# Tuning a minibinder against a DUF3471 protein

The target, a DUF3471 domain-containing protein from Alphaproteobacteria: MAASAVSPAVADARWLACRFTDHKATARNFHMVFDDIRNTAALFEAGSLVQGTGTSITFQSLRTRFPTFTVTYNRNDGALAITGVEGTYGGTFNGECRRSPPPPGAPAG

The starting binder, 88 residues long: MSEKERVLEKLEKILELLKEYAEEDPDDPERMENYEDLIENAEDAIRMVKRASDEKAEEAVESMKSAAKGRAKDNEELLSEIFSILNS

Computed backbone of the complex, before any changes:
């Protein structure tokens, strides 16, 4: 870990690459970004950001609602829980998120 | 010294410890990934504690303990050192 050149404080945003397996055993992948200072989270899909609603970010977790599903993400171990997926009846789908660089086409900030 | 300041000192010590481990264990990609995840956990905790009340600062300690249990479980020396700092 060499000392980096000093940079301006970059956004407190954290990008995540997330995956889970849906009810049809299909791998689903998405990116999201959250900012624990501004209390925001957004889904990055098809080249654009969709803001989450009801966002709650604590030391341990991120919870937010997207039109396609609701996310609960454990900041401590990377565990992902997905609920509210259309066509499922109350199921929870488990997965994981890992830290990620911003995906291609992501807004700079 | 306030509780918030004590927690920040602990988190900074953990951050430096993790950076030392990351420098000294360069050829295990899984371990390196765990160090980098823990470094990020510590950095985020420091940022949030700076903006939190004293009452909320202890949540950062518990969060860091949980992250360490998950990400350093196969590295008993690191886990012990992190807990020693957090419980000091």
């Amino acid at each position: 870990m060499a000392a980096s050149a000093v940079s301006p404080a970059v956004a407190d945003a954290r990008w995540l690459a997330c995956r889970f397996t849906d009810h049809k055993a299909t791998a689903r992948n998405f990116h999201m970004v959250f900012d624990d200072i501004r209390n925001t989270a957004a889904l990055f899909e098809a080249g654009s950001l969709v803001q989450g609603t009801g966002t709650s970010i604590t030391f341990q977790s991120l919870r937010t609602r997207f039109p396609t599903f609701t996310v609960t993400y454990n900041r401590n171990d990377g565990a992902l829980a997905i609920t509210g997926v259309e066509g499922t009846y109350g199921g929870t789908f488990n997965g994981e998120c890992r830290r990620s660089p911003p995906p291609p086409g992501a807004p700079a900030g | 010294m306030s509780e918030k300041e004590r927690v920040l000192e602990k988190l900074e010590k953990i951050l430096e410890l993790l950076k030392e481990y990351a420098e000294e264990d360069p050829d295990d990609p899984e371990r390196m990934e765990n160090y980098e995840d823990l470094i990020e956990n510590a950095e985020d905790a420091i940022r949030m504690v700076k903006r939190a009340s004293d009452e909320k600062a202890e949540e950062a300690v518990e969060s860091m303990k949980s992250a360490a249990k998950g990400r350093a479980k196969d590295n008993e020396e690191l886990l012990s050192e992190i807990f020693s700092i957090l419980n000091s």

The target site combines arginines (Arg14, Arg75, Arg98, Arg99), aspartates (Asp12, Asp35, Asp36), the hydrophobic loop residues Ile37 and Phe59, and a polar loop carrying Asn76 and Asp77. The binder's helix 2 runs along the charged region, while helix 3 meets target Phe59 and the polar loop.

Structures are computed, and each substitution's effect is inferred from prediction rather than measured. Each mutant is built on the running best, initially the starting binder. Residues below belong to the binder unless marked as the target's.

## 1. Which direction does binding move with Asp44Arg/Ala60Leu/Ser63His?

Result: Sharply downward, the prediction says.

Asp44 forms salt bridges with target Arg14 and Arg75, so arginine here probably turns attraction into repulsion. Ala60 and Ser63 lie against target Phe59, where larger residues may not fit. The mutant cannot be placed reliably, and no single substitution can be blamed.

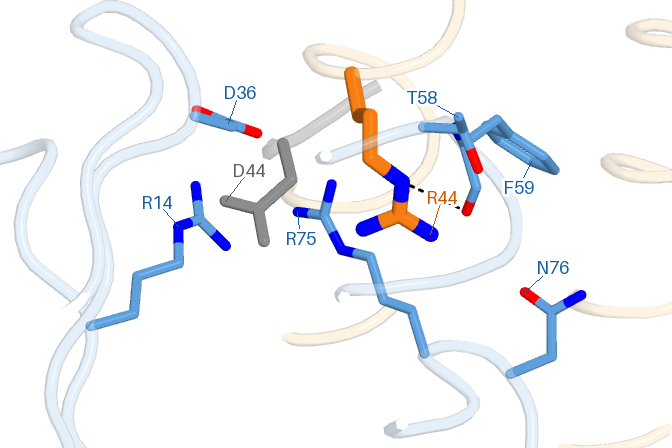
Asp44Arg near target Arg14, Asp36 and Arg75, with the old side chain gray, the new one orange and target residues blue. Here and below, any dashes link polar atoms that lie close in one sampled model; the text counts only contacts that most of the models share.

## 2. Is Met48Tyr likely to make the binder stickier?

Result: No, it is predicted to be less sticky.

Met48, on helix 2, nestles against target Asp36, Thr58 and Phe59. Tyrosine's contacts are uncertain, but its rigid ring may follow this surface less well than flexible methionine.

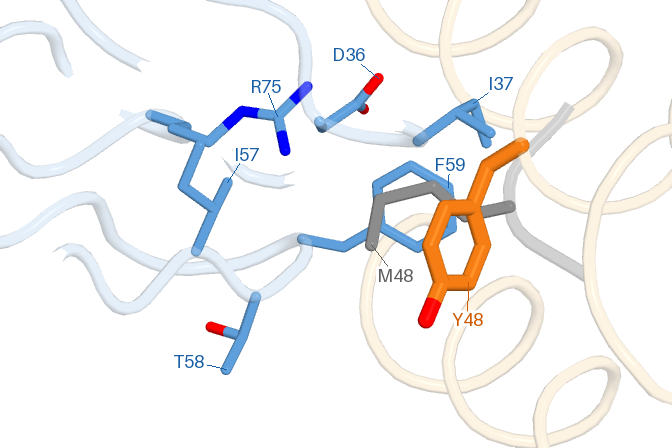
Met48Tyr beside target Asp36, Thr58 and Phe59.

## 3. If Glu36Leu/Glu40Asp/Val49Ala were made, would binding suffer?

Result: Yes, predicted binding would suffer badly.

Glu36 pairs with target Arg99, Glu40 pairs with target Arg14, and Val49 touches target Phe59. Removing a charge, shortening an acid and trimming a hydrophobic contact could each loosen helix 2, but no dependable complex emerges to distinguish them.

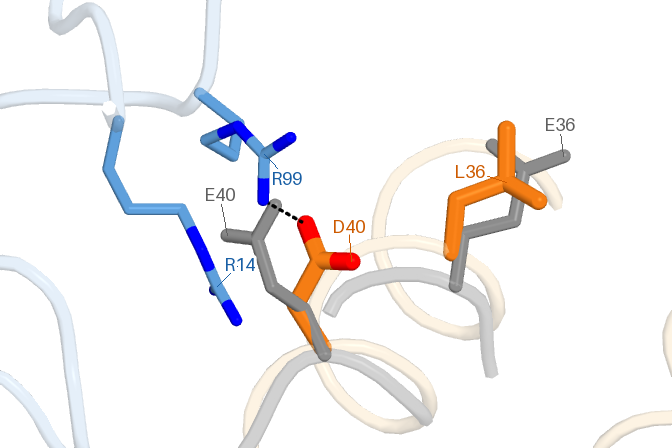
Glu40Asp and Glu36Leu with target Arg14 and Arg99.

## 4. Does Asp44Gly/Arg47Tyr/Arg51Asp leave binding unchanged?

Result: No, computed binding falls steeply.

The mutant removes the charges that link Asp44 to target arginines and Arg47 to target Asp12 and Asp36. It also shortens the side chain at 51, which rests on target Ile37. Glycine may additionally destabilize helix 2.

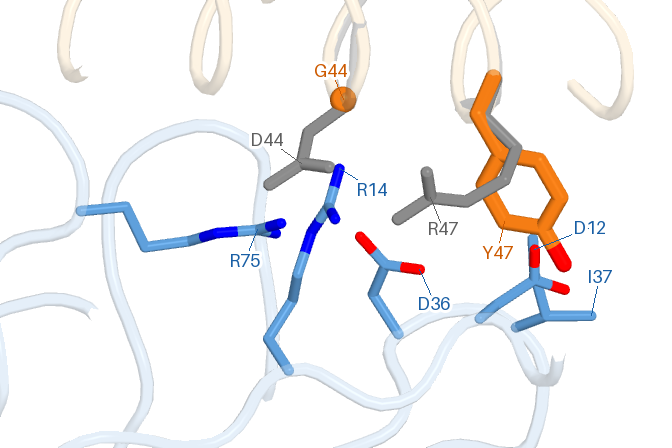
Arg47Tyr and Asp44Gly, overlaid on the earlier pose, with target Asp12, Arg14, Asp36 and Arg75.

## 5. How does Ala60Ile/Ser63Gln affect the favourability of binding?

Result: It is predicted to drop a long way.

Both original residues touch target Phe59, and Ser63 hydrogen-bonds to that residue's backbone and to target Asn76. Bulkier replacements plausibly hold helix 3 too far away.

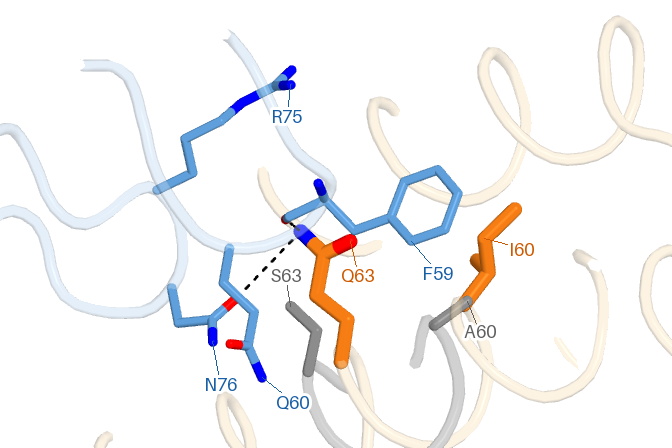
Ser63Gln and Ala60Ile near target Phe59 and Asn76.

## 6. Would Val49Thr bind less well than the running best?

Result: No, it is expected to bind better, and becomes the running best.

Valine on helix 2 presses against target Phe59, whereas the similarly shaped but more polar threonine only grazes it. This lighter contact does not explain the gain.

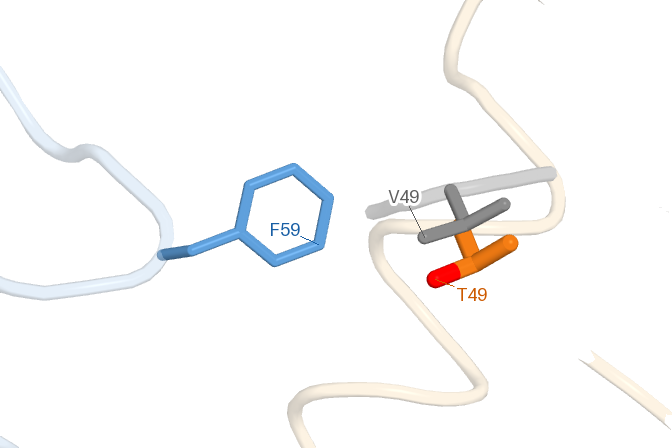
Val49Thr beside target Phe59.

## 7. Which way does binding move with Glu40Lys/Arg47Lys/Ala60Gly?

Result: Far downward, as modelled.

Glu40 now pairs with target Arg99, which lysine would probably repel. Lys47 keeps its charge but lacks arginine's broad head for bridging target Asp12 and Asp36. Gly60 gives up the methyl group that meets target Phe59. Any of these could contribute.

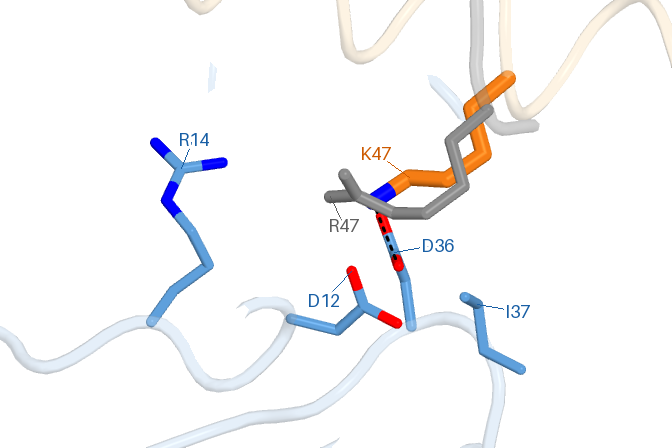
Arg47Lys among target Asp12, Arg14, Asp36 and Ile37.

## 8. Is Glu36Gln/Ala45Asn/Ser66Thr likely to make the binder stickier?

Result: No, predicted binding is about the same, and the substitutions are not kept.

Gln36 loses the salt bridge to target Arg99, while Thr66 on helix 3 makes fuller contact with target Asn76 than serine does. These effects may cancel. Position 45 only brushes target Phe59 with either residue.

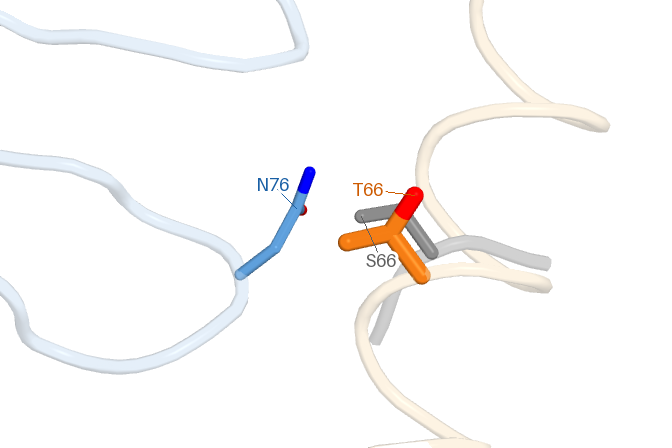
Ser66Thr beside target Asn76.

## 9. If Ala45Leu/Arg47Lys/Arg51Asn were made, would binding suffer?

Result: Yes, severely, according to the prediction.

Both arginines lie against target Ile37, and replacing them may weaken that packing along with Arg47's salt bridges. Leu45 could crowd target Phe59. Lys47 has now featured in two poor mutants, though never alone.

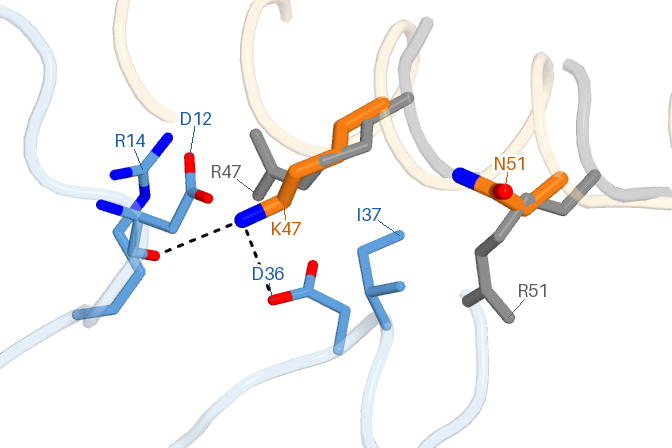
Arg47Lys and Arg51Asn with target Asp12, Asp36 and Ile37.

## 10. Does Asp37Tyr/Ala60Met/Arg71Lys leave binding unchanged?

Result: No, modelled binding drops greatly.

Tyrosine cannot keep Asp37's salt bridge to target Arg99, and Met60 adds bulk beside target Phe59. Arg71 on helix 3 hydrogen-bonds to the backbone of target Asn76 and leans on target Asp77, an arrangement lysine may not reproduce.

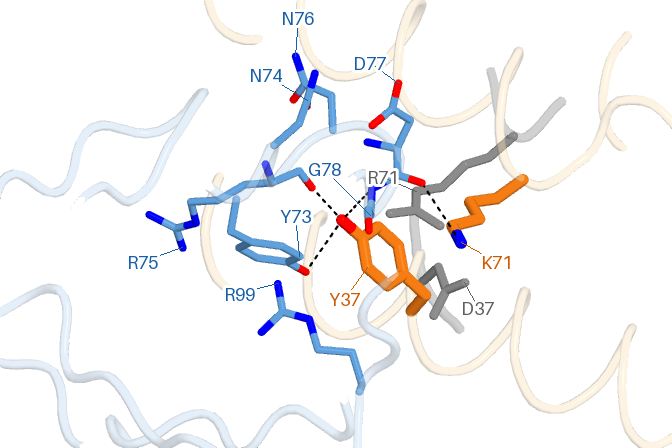
Asp37Tyr and Arg71Lys with target Asn76, Asp77 and Arg99.

## 11. How does Ala67Tyr affect the favourability of binding?

Result: Computed favourability falls sharply.

Ala67 on helix 3 sits against target Asn76. This substitution alone leaves no trustworthy bound arrangement, suggesting room for a methyl group but not an aromatic ring.

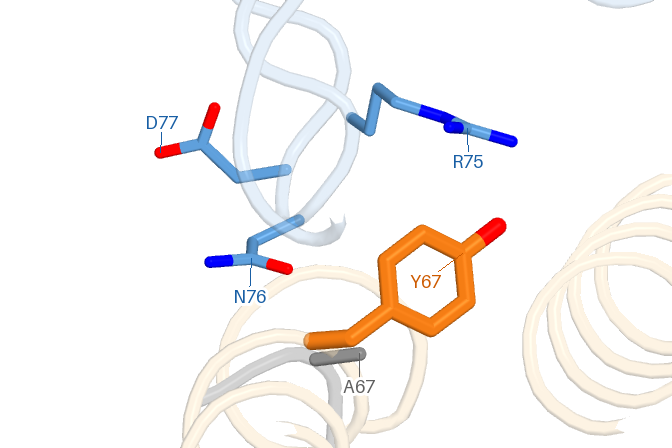
Ala67Tyr beside target Arg75, Asn76 and Asp77.

## 12. Would Met48Tyr/Arg51Tyr bind less well than the running best?

Result: Yes, it is predicted to bind far less well.

Rings replace flexible chains that contact target Phe59 and Ile37, respectively. Met48Tyr is unfavourable alone in the starting binder, so it probably contributes here. Tyr51's share is unresolved.

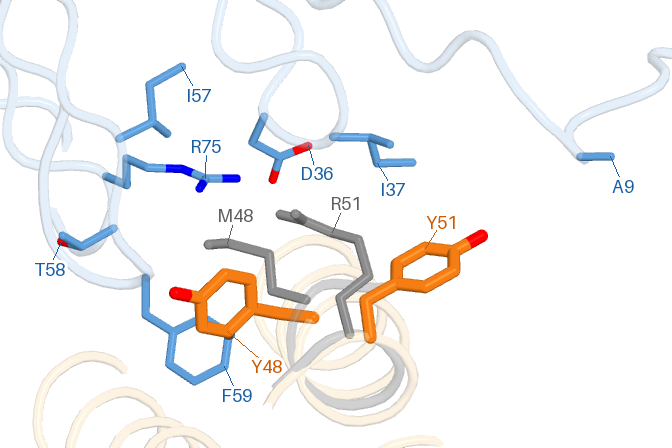
Met48Tyr and Arg51Tyr near target Asp36, Ile37, Thr58 and Phe59.

## 13. Which direction does binding move with Glu30Lys/Glu40Leu/Ala45Asn?

Result: Upward in the prediction, so all three join the running best.

Leu40 keeps glutamate's packing against target Arg99 without the salt bridge, plausibly using arginine's hydrocarbon stem. Position 30 makes no lasting target contact before or after, and Asn45 still only skims target Phe59.

Elsewhere, Asp44 gains a salt bridge to target Arg99, Arg47 settles against target Arg14, and Glu59 gains a backbone hydrogen bond with target Gln60. Asp37 and Glu43 lose their bridges to target Arg99 and Arg14, respectively. The benefit may lie in this wider rearrangement.

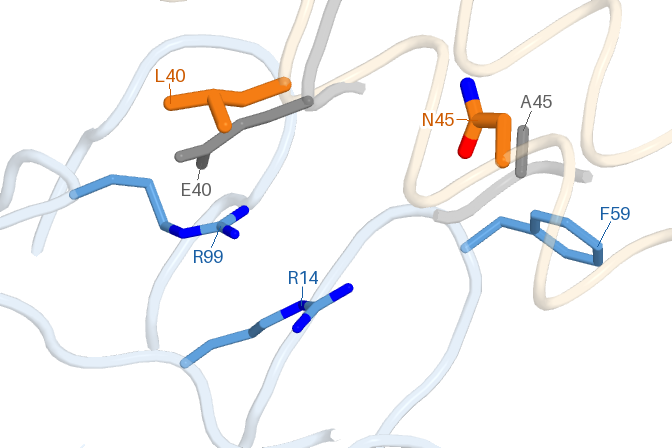
Glu40Leu and Ala45Asn with target Arg14, Phe59 and Arg99.

## 14. Is Asp44Tyr/Arg47Asp/Met48Thr likely to make the binder stickier?

Result: No, it is expected to be much less sticky.

Tyr44 removes the charge shared by target Arg14, Arg75 and Arg99. Asp47 puts an acid where target Asp12 and Asp36 meet a base, and Thr48 lacks methionine's reach. Together they probably dismantle the centre of the interface.

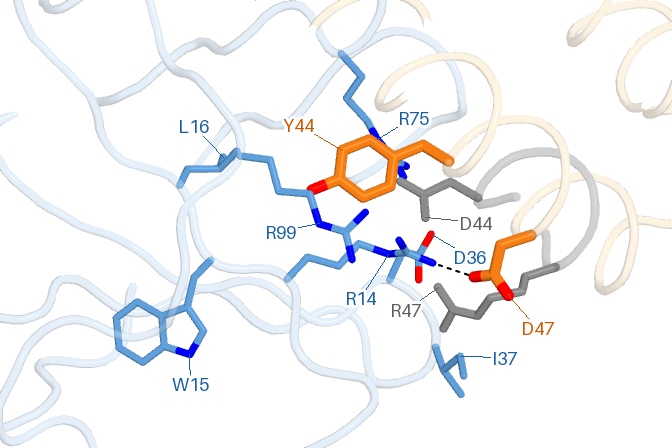
Asp44Tyr and Arg47Asp with target Arg14, Asp36, Arg75 and Arg99.

## 15. If Asp44Gln/Asn45Val/Ser63Gln were made, would binding suffer?

Result: Yes, modelled binding would suffer heavily.

Neutral glutamine cannot replace Asp44's salt bridges, and at 63 it may be too long for serine's close hydrogen bonds. Val45 replaces a residue with little target contact, though valine is generally a poor helix former.

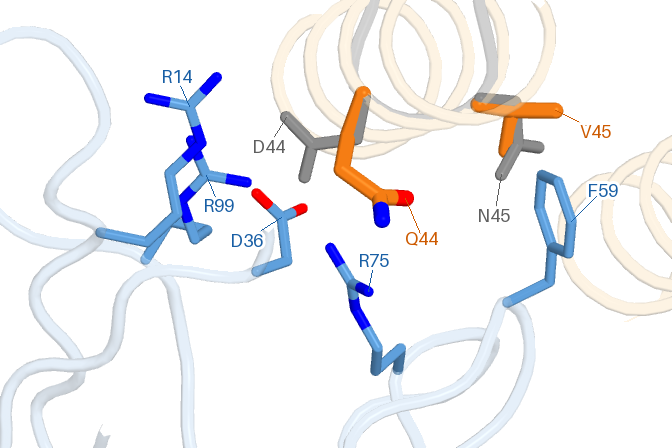
Asp44Gln and Asn45Val, overlaid on the earlier pose, with target Arg14, Phe59, Arg75 and Arg99.

## 16. Does Thr49Ser/Ser63Leu leave binding unchanged?

Result: No, predicted binding is much weaker.

Thr49 hardly reaches target Phe59, whereas Ser63 engages target Phe59, Gln60 and Asn76. Leucine adds bulk and removes a hydroxyl, making it the likelier cause, although it is not tested alone.

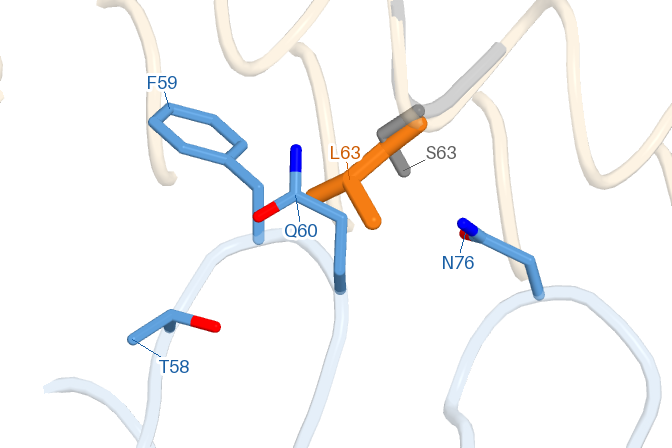
Ser63Leu, overlaid on the earlier pose, with target Phe59, Gln60 and Asn76.

## 17. How does Arg51His/Lys69Arg affect the favourability of binding?

Result: Computed favourability rises, and this mutant becomes the running best.

His51 preserves the packing against target Ile37, while position 69 on helix 3 has no consistent target contact with either residue. Arg47 gains a salt bridge to target Asp35, so the benefit may be indirect.

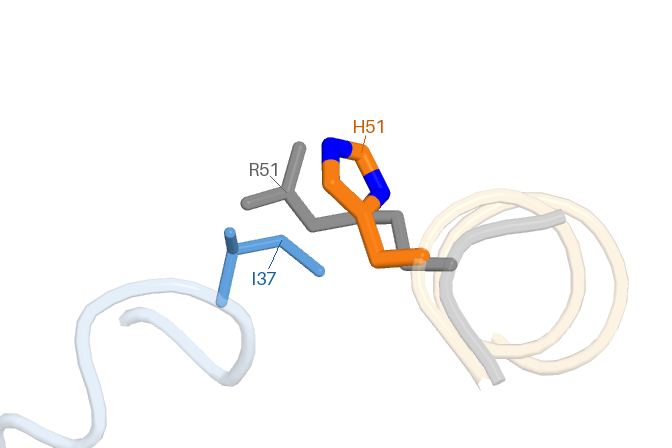
Arg51His beside target Ile37.

## 18. Would Glu33Met/Gly70Ala/Asn75Met bind less well than the running best?

Result: No, it is predicted to bind better, and all three are kept.

Met33 still lies against target Arg98, while Glu36 takes over the salt bridge that Glu33 made there. Ala70 adds a contact with target Asp77 and may steady helix 3. Loop position 75 remains without a stable target contact. The individual contributions are unknown.

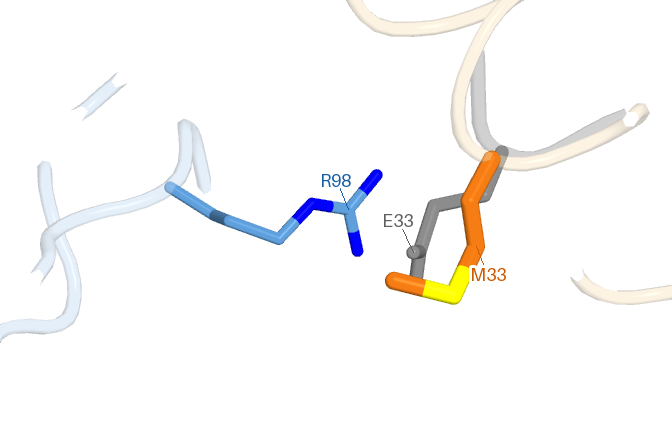
Glu33Met beside target Arg98.

## What this target wants from a binder

Mutant 18 is the overall best, with predicted binding far better than at the start. It carries Glu30Lys/Glu33Met/Glu40Leu/Ala45Asn/Val49Thr/Arg51His/Lys69Arg/Gly70Ala/Asn75Met.

Its sequence: MSEKERVLEKLEKILELLKEYAEEDPDDPKRMMNYEDLILNAEDNIRMTKHASDEKAEEAVESMKSAARARAKDMEELLSEIFSILNS

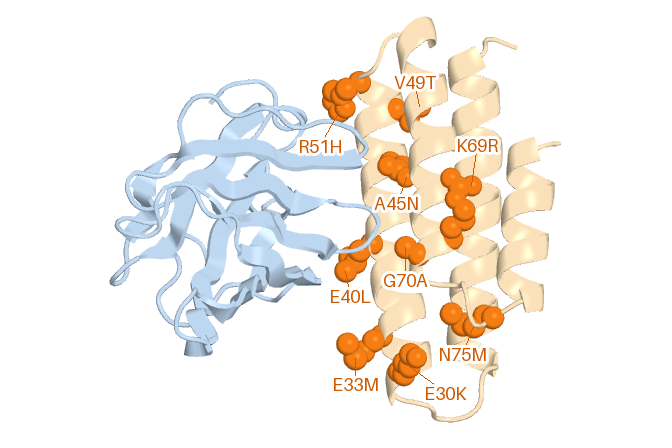
The final complex, with the target pale blue, the binder pale orange and side chains that differ from the start as orange spheres.

On helix 2, the predictions favour complementary charges at the centre: Asp44 facing target Arg14, Arg75 and Arg99, and Arg47 facing target Asp12, Asp35 and Asp36. Beside them, they favour flexible Met48 and threonine over valine at 49, with His51 suitable against target Ile37. Hydrophobic residues at 33 and 40 can rest on target Arg98 and Arg99 while Glu36, Asp37 and Asp44 supply the salt bridges.

On helix 3, they favour small side chains against the target loops: alanine at 60, 67 and 70, and hydrogen-bonding serine at 63. The longer Arg71 reaches the backbone of target Asn76.

The predictions argue most directly against tyrosine at 48 or 67, each tested alone. They also discourage replacing Asp44, Arg47, Ala60 or Ser63, although that evidence comes entirely from combined substitutions.